The target is an HTH arsR-type domain-containing protein from Candidatus Wildermuthbacteria.

Target sequence: MLAQKELVRIQKSFRGDKDRLPLVFAALGDPTRLKIFRLLSEKKDLCVTDVAKVCGMSVAAASHQLRLLEFVELAHRERMGKMICYELRKDDPLVKKVMSIIQ

Starting nanobody, numbered sequentially along the chain: QVQLQESGGGLVQAGGSLRLSCAASAALSSIYRIGWYRQAPGKERAAAAAAWDDGDTRAADSVKGRFTISRDNAKNTVYLQMNSLKPEDTAVYYCAARLKGNSYVKYWGQGTQVTVSS

The two are predicted to dock like this:
């Protein structure tokens, strides 16, 4: 059993933390998005149509999944000509940690 | 931070060629991805070609086989060789870089006008 002073110290360290991890786990807790995340980890970038083909889904469905990865800041989107393409934020320390766990 | 300076734009007839240059104020080894973006009047800005730090390159379908991106590390300069130019290639061309360590932030040049007459 922890002493009362230690409990107060631990409680203070928990408070007010802005943690991306819950959003990241929620986003990657989906089997399809985890598969897409793994695919992106292996490539420089992939366009929405590439993801749709590889994962066997419609372009609209792939676009939706990729926007969720962008929303939680795991991926970065760019327009290349008429295509929308996504790349993992591999320089982000959190993204690096997630990539190492998934391997 | 990096400063980017474009040059080489101008007026050219359809079928002609231009070479754009983008001089960087930092070593190219500090750049994760650098690319050429273009914006025609009334259109969204979009990448035409890009290069990553490992030498991989990518081009938009509309310019594949005509545009080639390359780099000269000694001069800290990235080039866009544009061949077989079409009136549809008329746009302001921008160089933009994303640095290692923070690839969310893009650093932009001022742009250079390319005009392809028919």
């Amino acid at each position: 059993m922890l002493a009362q002073k230690e409990l107060v110290r631990i409680q203070k360290s928990f408070r007010g933390d802005k943690d991306r991890l819950p959003l990241v786990f929620a986003a990657l807790g989906d089997p399809t998005r985890l598969k897409i995340f793994r695919l992106l980890s292996e490539k420089k970038d992939l366009c929405v149509t590439d993801v749709a083909k590889v994962c066997g889904m419609s372009v609209a469905a792939a676009s939706h999944q990729l926007r969720l990865l962008e929303f939680v800041e795991l991926a970065h989107r760019e327009r290349m000509g008429k295509m929308i393409c996504y790349e993992l934020r591999k320089d982000d320390p959190l993204v690096k940690k997630v990539m190492s766990i998934i391997q | 931070q990096v400063q980017l300076q474009e040059s080489g734009g101008g007026l050219v007839q359809a079928g002609g060629s231009l070479r754009l240059s983008c001089a960087a104020s930092a070593a190219l080894s500090s750049i994760y991805r650098i690319g050429w973006y273009r914006q025609a009047p009334g259109k969204e800005r979009a990448a035409a070609a890009a290069a990553w730090d490992d030498g991989d390159t990518r081009a938009a379908d509309s310019v594949k086989g005509r545009f080639t991106i390359s780099r000269d590390n000694a001069k800290n300069t990235v080039y866009l060789q544009m061949n077989s130019l079409k009136p549809e290639d008329t746009a302001v061309y921008y160089c933009a870089a994303r640095l290692k360590g923070n690839s969310y932030v893009k650093y932009w040049g001022q742009g250079t006008q390319v005009t392809v007459s028919s």

All structures and binding outcomes here were computed rather than measured.

## Step 1: Y104->T and K106->P

In the binder's CDR3 loop, Y104 rested against target H76 and R89, while K106 formed a salt bridge with target E78. The predicted effect of changing both was detrimental, so the starting design remained the baseline. T104 reached only R89, and P106 made no lasting contact. Losing the ring, the charge or both may have been responsible.

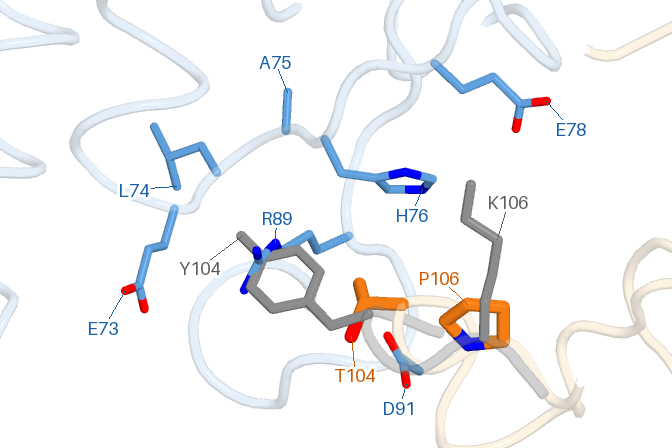
Y104->T and K106->P near target H76, E78 and R89, with old side chains gray, new ones orange and target residues blue. The close-ups each come from a single predicted structure, whose polar contacts are dashed; some don't hold up in repeat predictions, and the text doesn't count them.

## Step 2: D56->R and R58->S

In CDR2, D56 formed a salt bridge with target K44, and R58 with target D45. With both changes included, the binder was predicted to fall far short of the baseline. It could not be placed reliably on the target, plausibly because two charge pairs were gone and an arginine would now face a lysine.

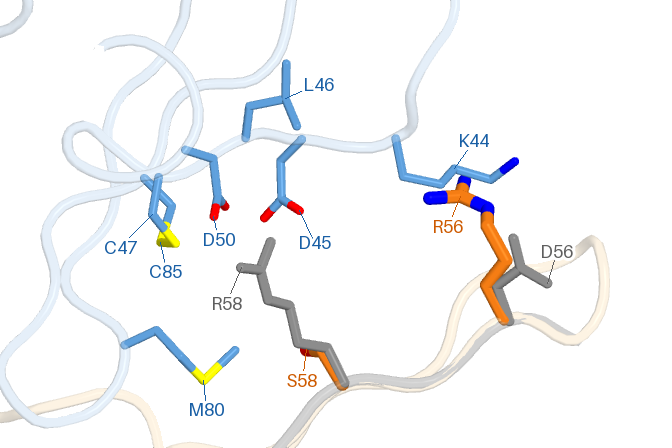
D56->R and R58->S laid onto the baseline pose, near target K44 and D45.

## Step 3: R98->S

R98 in CDR3 hydrogen-bonded to target H76 and formed a salt bridge with target E87. The serine variant's modeled affinity was lower than the baseline's. S98 held neither partner, probably because it is short and uncharged.

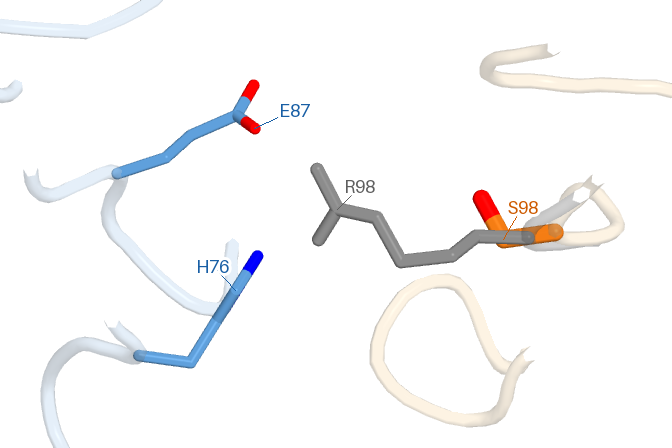
R98->S beside target H76 and E87.

## Step 4: Y32->T

Y32 in CDR1 lay against target E87 and hydrogen-bonded to it. With threonine there, the modeled binder appeared to bind less tightly. T32 had no consistent contact, suggesting that its hydroxyl sat too close to the backbone to reach the glutamate.

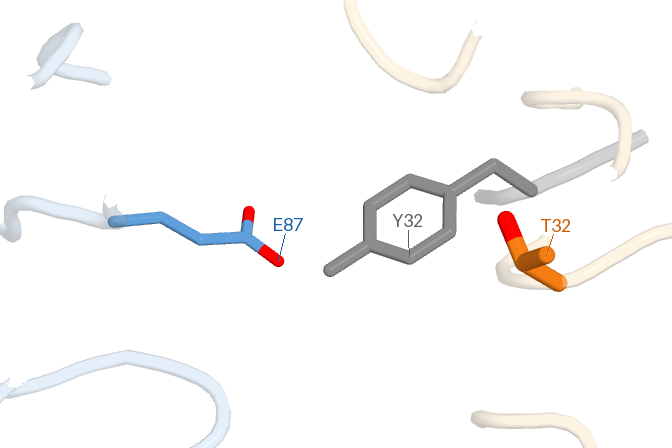
Y32->T beside target E87.

## Step 5: S103->W

S103 in CDR3 hydrogen-bonded to target D91 through both backbone and side chain. By the model's reckoning, the tryptophan variant was a much weaker binder than the baseline. No convincing binding arrangement emerged, perhaps because the bulky ring did not fit where serine had.

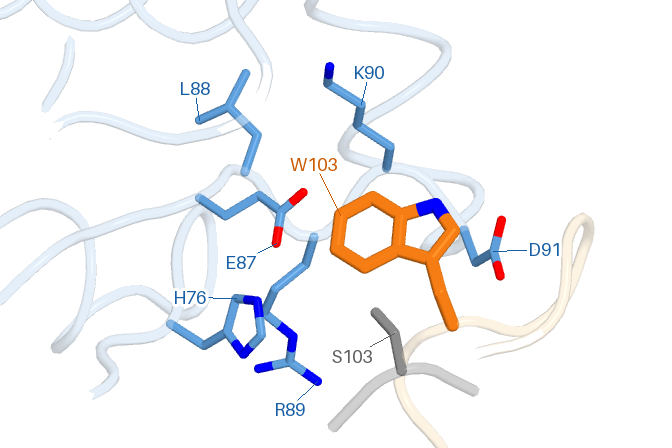
S103->W near target L88, R89, K90 and D91.

## Step 6: R98->L

This change put leucine in place of the binder arginine linking target H76 and E87. The variant was expected to bind far less tightly, and its placement was uncertain. Like serine, leucine cannot supply the salt bridge. A greasy side chain among polar neighbors may have added to the cost.

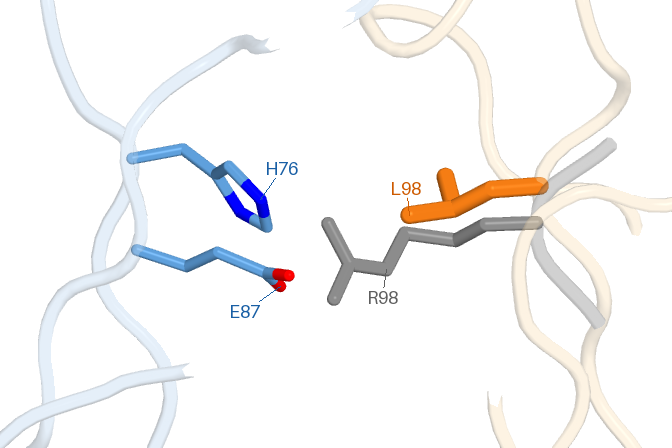
R98->L beside target H76 and E87.

## Step 7: S103->N

Binder S103, whose only partner was target D91, became asparagine. The predicted effect on binding was favorable, and this became the baseline.

N103 kept the backbone bond to D91, hydrogen-bonded to the backbones of target L88, K90 and D91, and nestled against R89 through D91. Its amide can both donate and accept hydrogen bonds, which likely suits this stretch of accessible backbone. Elsewhere, binder R98 gained a salt bridge to target E78 and binder Y104 reached target D92, although binder W52 lost its hydrogen bond to target E87.

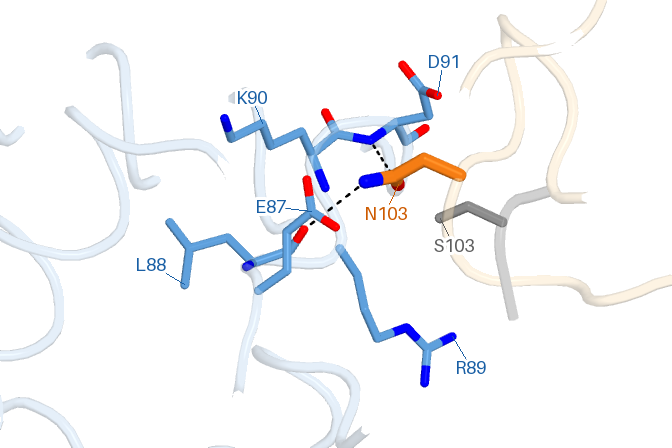
S103->N alongside target L88, R89, K90 and D91.

## Step 8: N103->D

Aspartate replaced the similarly shaped binder asparagine that bonded to the backbones of target L88, K90 and D91. With this change, the binder was predicted to underperform the baseline by a wide margin. D103 made no stable contact, and binder N102 lost its backbone bond to D91. Aspartate's side chain lacks the amide's hydrogen-bond donor, and its charge probably repelled D91.

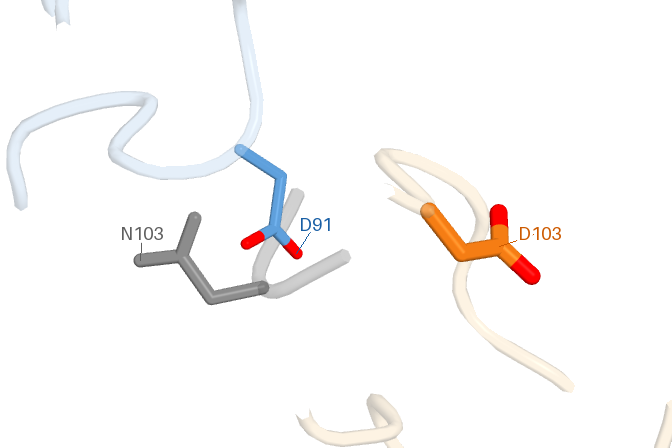
N103->D near target D91, with the old binder laid onto the new pose.

## Step 9: N103->T

The same binder asparagine, lying along target L88 through D91, became threonine. Computed affinity was lower than the baseline's. T103 merely leaned on D91, and hydrogen bonds gained by binder W52 and R98 did not compensate. Threonine seems too short to reproduce the amide's network.

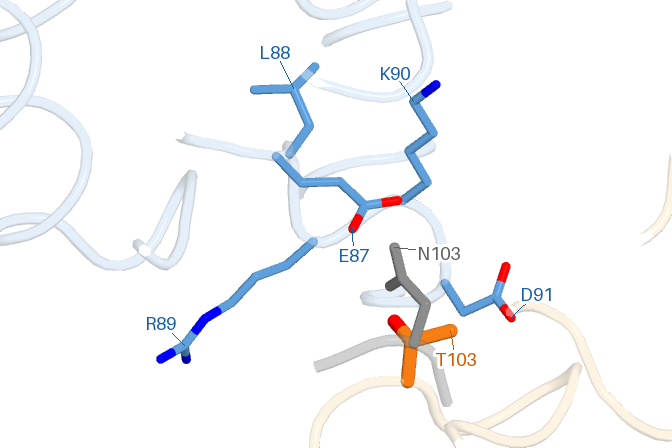
N103->T near target L88 through D91.

## Step 10: N103->S and K106->D

Binder N103 held the target backbone around K90, and binder K106 paired with target E78. With both replaced, the binder appeared to bind far less tightly in the model and found no dependable pose. Removing the amide and pointing an acid at E78 could each have hurt, but this step did not separate them.

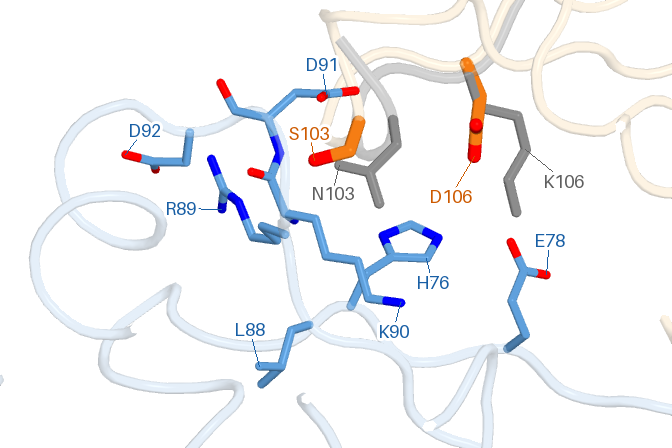
N103->S and K106->D laid onto the baseline pose, near target E78, K90 and D91.

## Step 11: R58->L and A59->L

In CDR2, R58 paired with target D45 and rested on target M80, which binder A59 only grazed. The model rated the double leucine variant a much weaker binder than the baseline. It sat differently, with L58 against target H64, L68 and F71, and L59 brushing H64. Trading a salt bridge for hydrophobic surface may have favored this other patch.

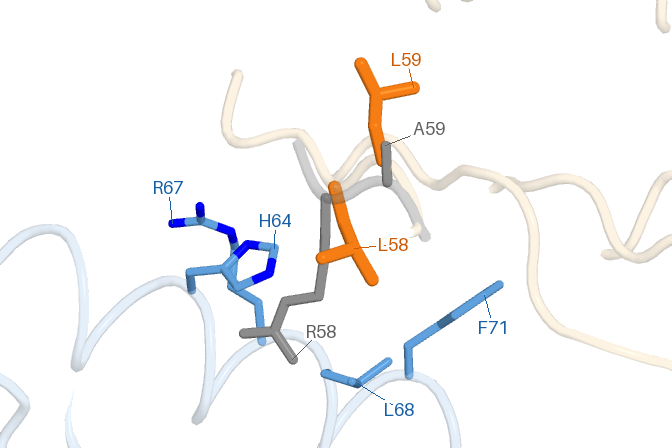
R58->L and A59->L near target H64, L68 and F71, with the old binder laid onto the new pose.

## Step 12: D54->N and D56->E

Both binder aspartates formed salt bridges with target K44. With the two changes, the binder was expected to bind less tightly. N54 still lay against K44 but had no charge, and E56 hardly touched it. Binder D53 picked up a salt bridge to K44, apparently too little to offset the two lost.

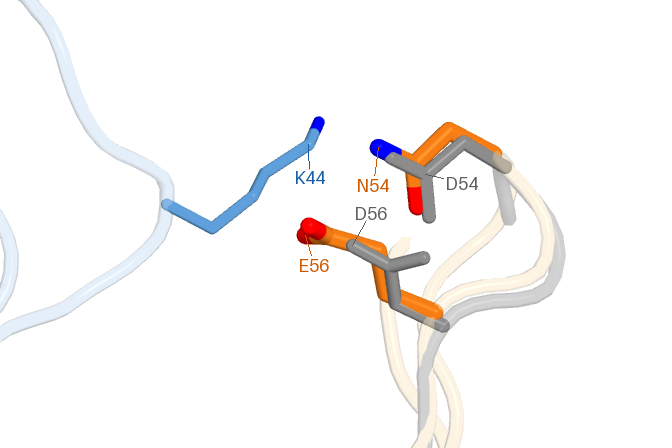
D54->N and D56->E around target K44.

## Step 13: D56->Q and Y104->W

Binder D56 paired with target K44, while binder Y104 lay against target R89 and D92. The computed effect of the two changes was favorable, and both were carried into the baseline.

W104 spread across target H76, R89, D91 and D92. Q56 only skimmed K44, but binder D53 took up a salt bridge there, and binder W52 regained its hydrogen bond to target E87. The broader ring is a plausible source of the gain, though neither change was tried alone.

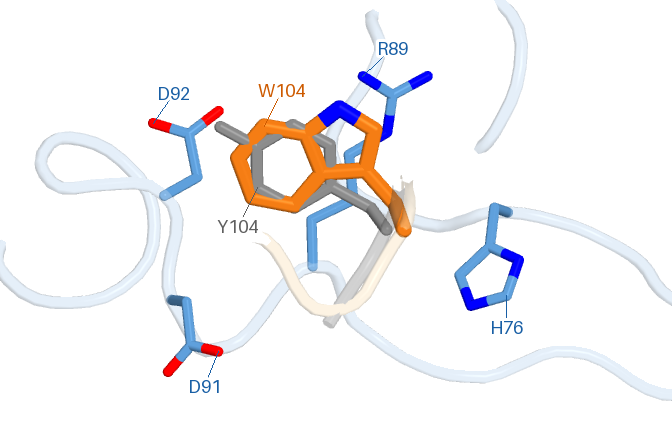
Y104->W among target H76, R89, D91 and D92.

## Step 14: N103->S

Binder N103, still bonded to the backbones of target L88, K90 and D91, reverted to serine. With that reversion, the binder was predicted to trail far behind the baseline. S103 bonded only to D91, and binder W104 lost contact with target H76. The asparagine may therefore also help position its neighbor.

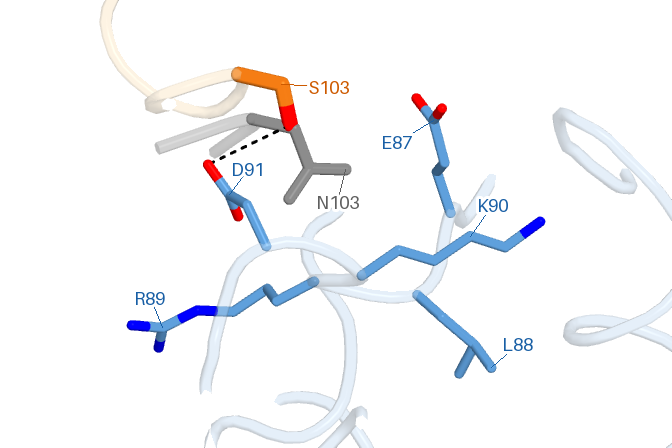
N103->S near target L88 through D91.

## Step 15: Y32->F and N102->I

Binder Y32 hydrogen-bonded to target E87, whereas binder N102 just brushed target D91. The double variant's predicted affinity was far below the baseline's, and its position on the target was unresolved. Phenylalanine lacks the hydroxyl for bonding to E87, but isoleucine could also have disturbed CDR3.

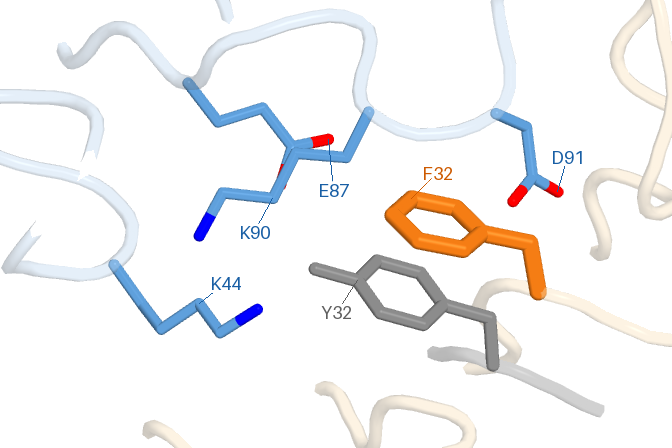
Y32->F with target K44, E87, K90 and D91.

## Step 16: R33->K and G101->N

Binder R33 lightly touched target E78, M80 and E87, and the backbone of binder G101 hydrogen-bonded to target D91. With both changes, the modeled binder appeared to bind much less tightly.

K33 gained salt bridges to E78 and E87, yet N101 scarcely met D91, and binder N103 lost its hold on target L88, R89 and K90. Glycine may permit a loop shape that N103 needs, although the two changes were not separated.

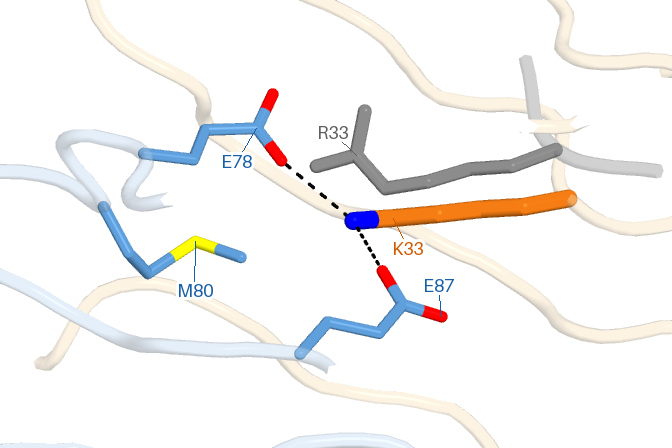
R33->K near target E78, M80 and E87.

## Step 17: N103->P

Proline replaced binder N103, which bonded to the target around D91 through both side chain and backbone. By the model's estimate, this was a far weaker binder than the baseline, with no trustworthy pose. Proline has neither a side-chain amide nor a backbone NH, and its ring may have distorted the loop.

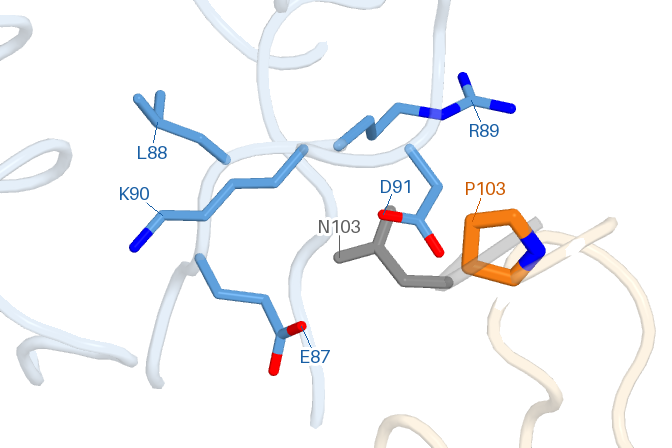
N103->P near target L88 through D91.

## What the predictions favor

The best design came from step 13 and carried D56->Q, S103->N and Y104->W. It was predicted to bind far better than the starting nanobody, with moderate confidence in its modeled interface.

Final sequence: QVQLQESGGGLVQAGGSLRLSCAASAALSSIYRIGWYRQAPGKERAAAAAAWDDGQTRAADSVKGRFTISRDNAKNTVYLQMNSLKPEDTAVYYCAARLKGNNWVKYWGQGTQVTVSS

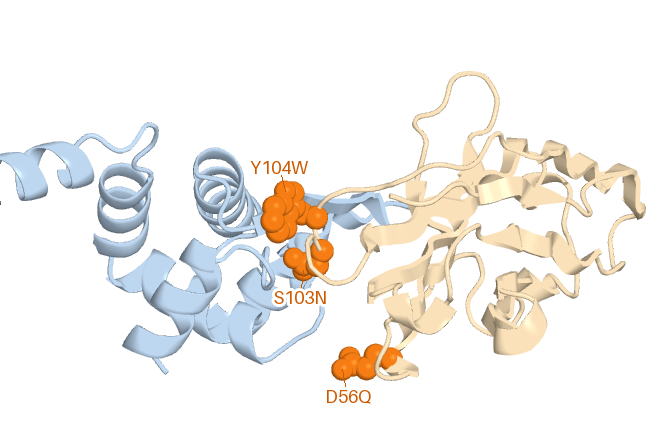
The final complex, with the target pale blue, the binder pale orange and the side chains from D56->Q, S103->N and Y104->W as orange spheres.

The predictions favor a CDR3 that follows the target's backbone from L88 to D91. Asparagine at binder position 103 was the clearest preference, ahead of smaller, bulkier, acidic and rigid alternatives. Glycine at 101 and a large aromatic at 104 also look useful, on the evidence of paired changes.

They also favor matched polar partners. Target E78 and E87 are met by long, positive side chains at binder 98 and 106 and a tyrosine at 32. Target K44 is met by a CDR2 acid, and target D45 by binder R58. Binder Y37, E44, A46, A47, W52 and A60 also contact the target, but were never varied.

The predictions argue against shortening binder R98 or Y32, replacing salt-bridging arginines with leucine, or setting like charges face to face. Even added salt bridges did not rescue a design in which binder N103 lost most of its grip on the target backbone.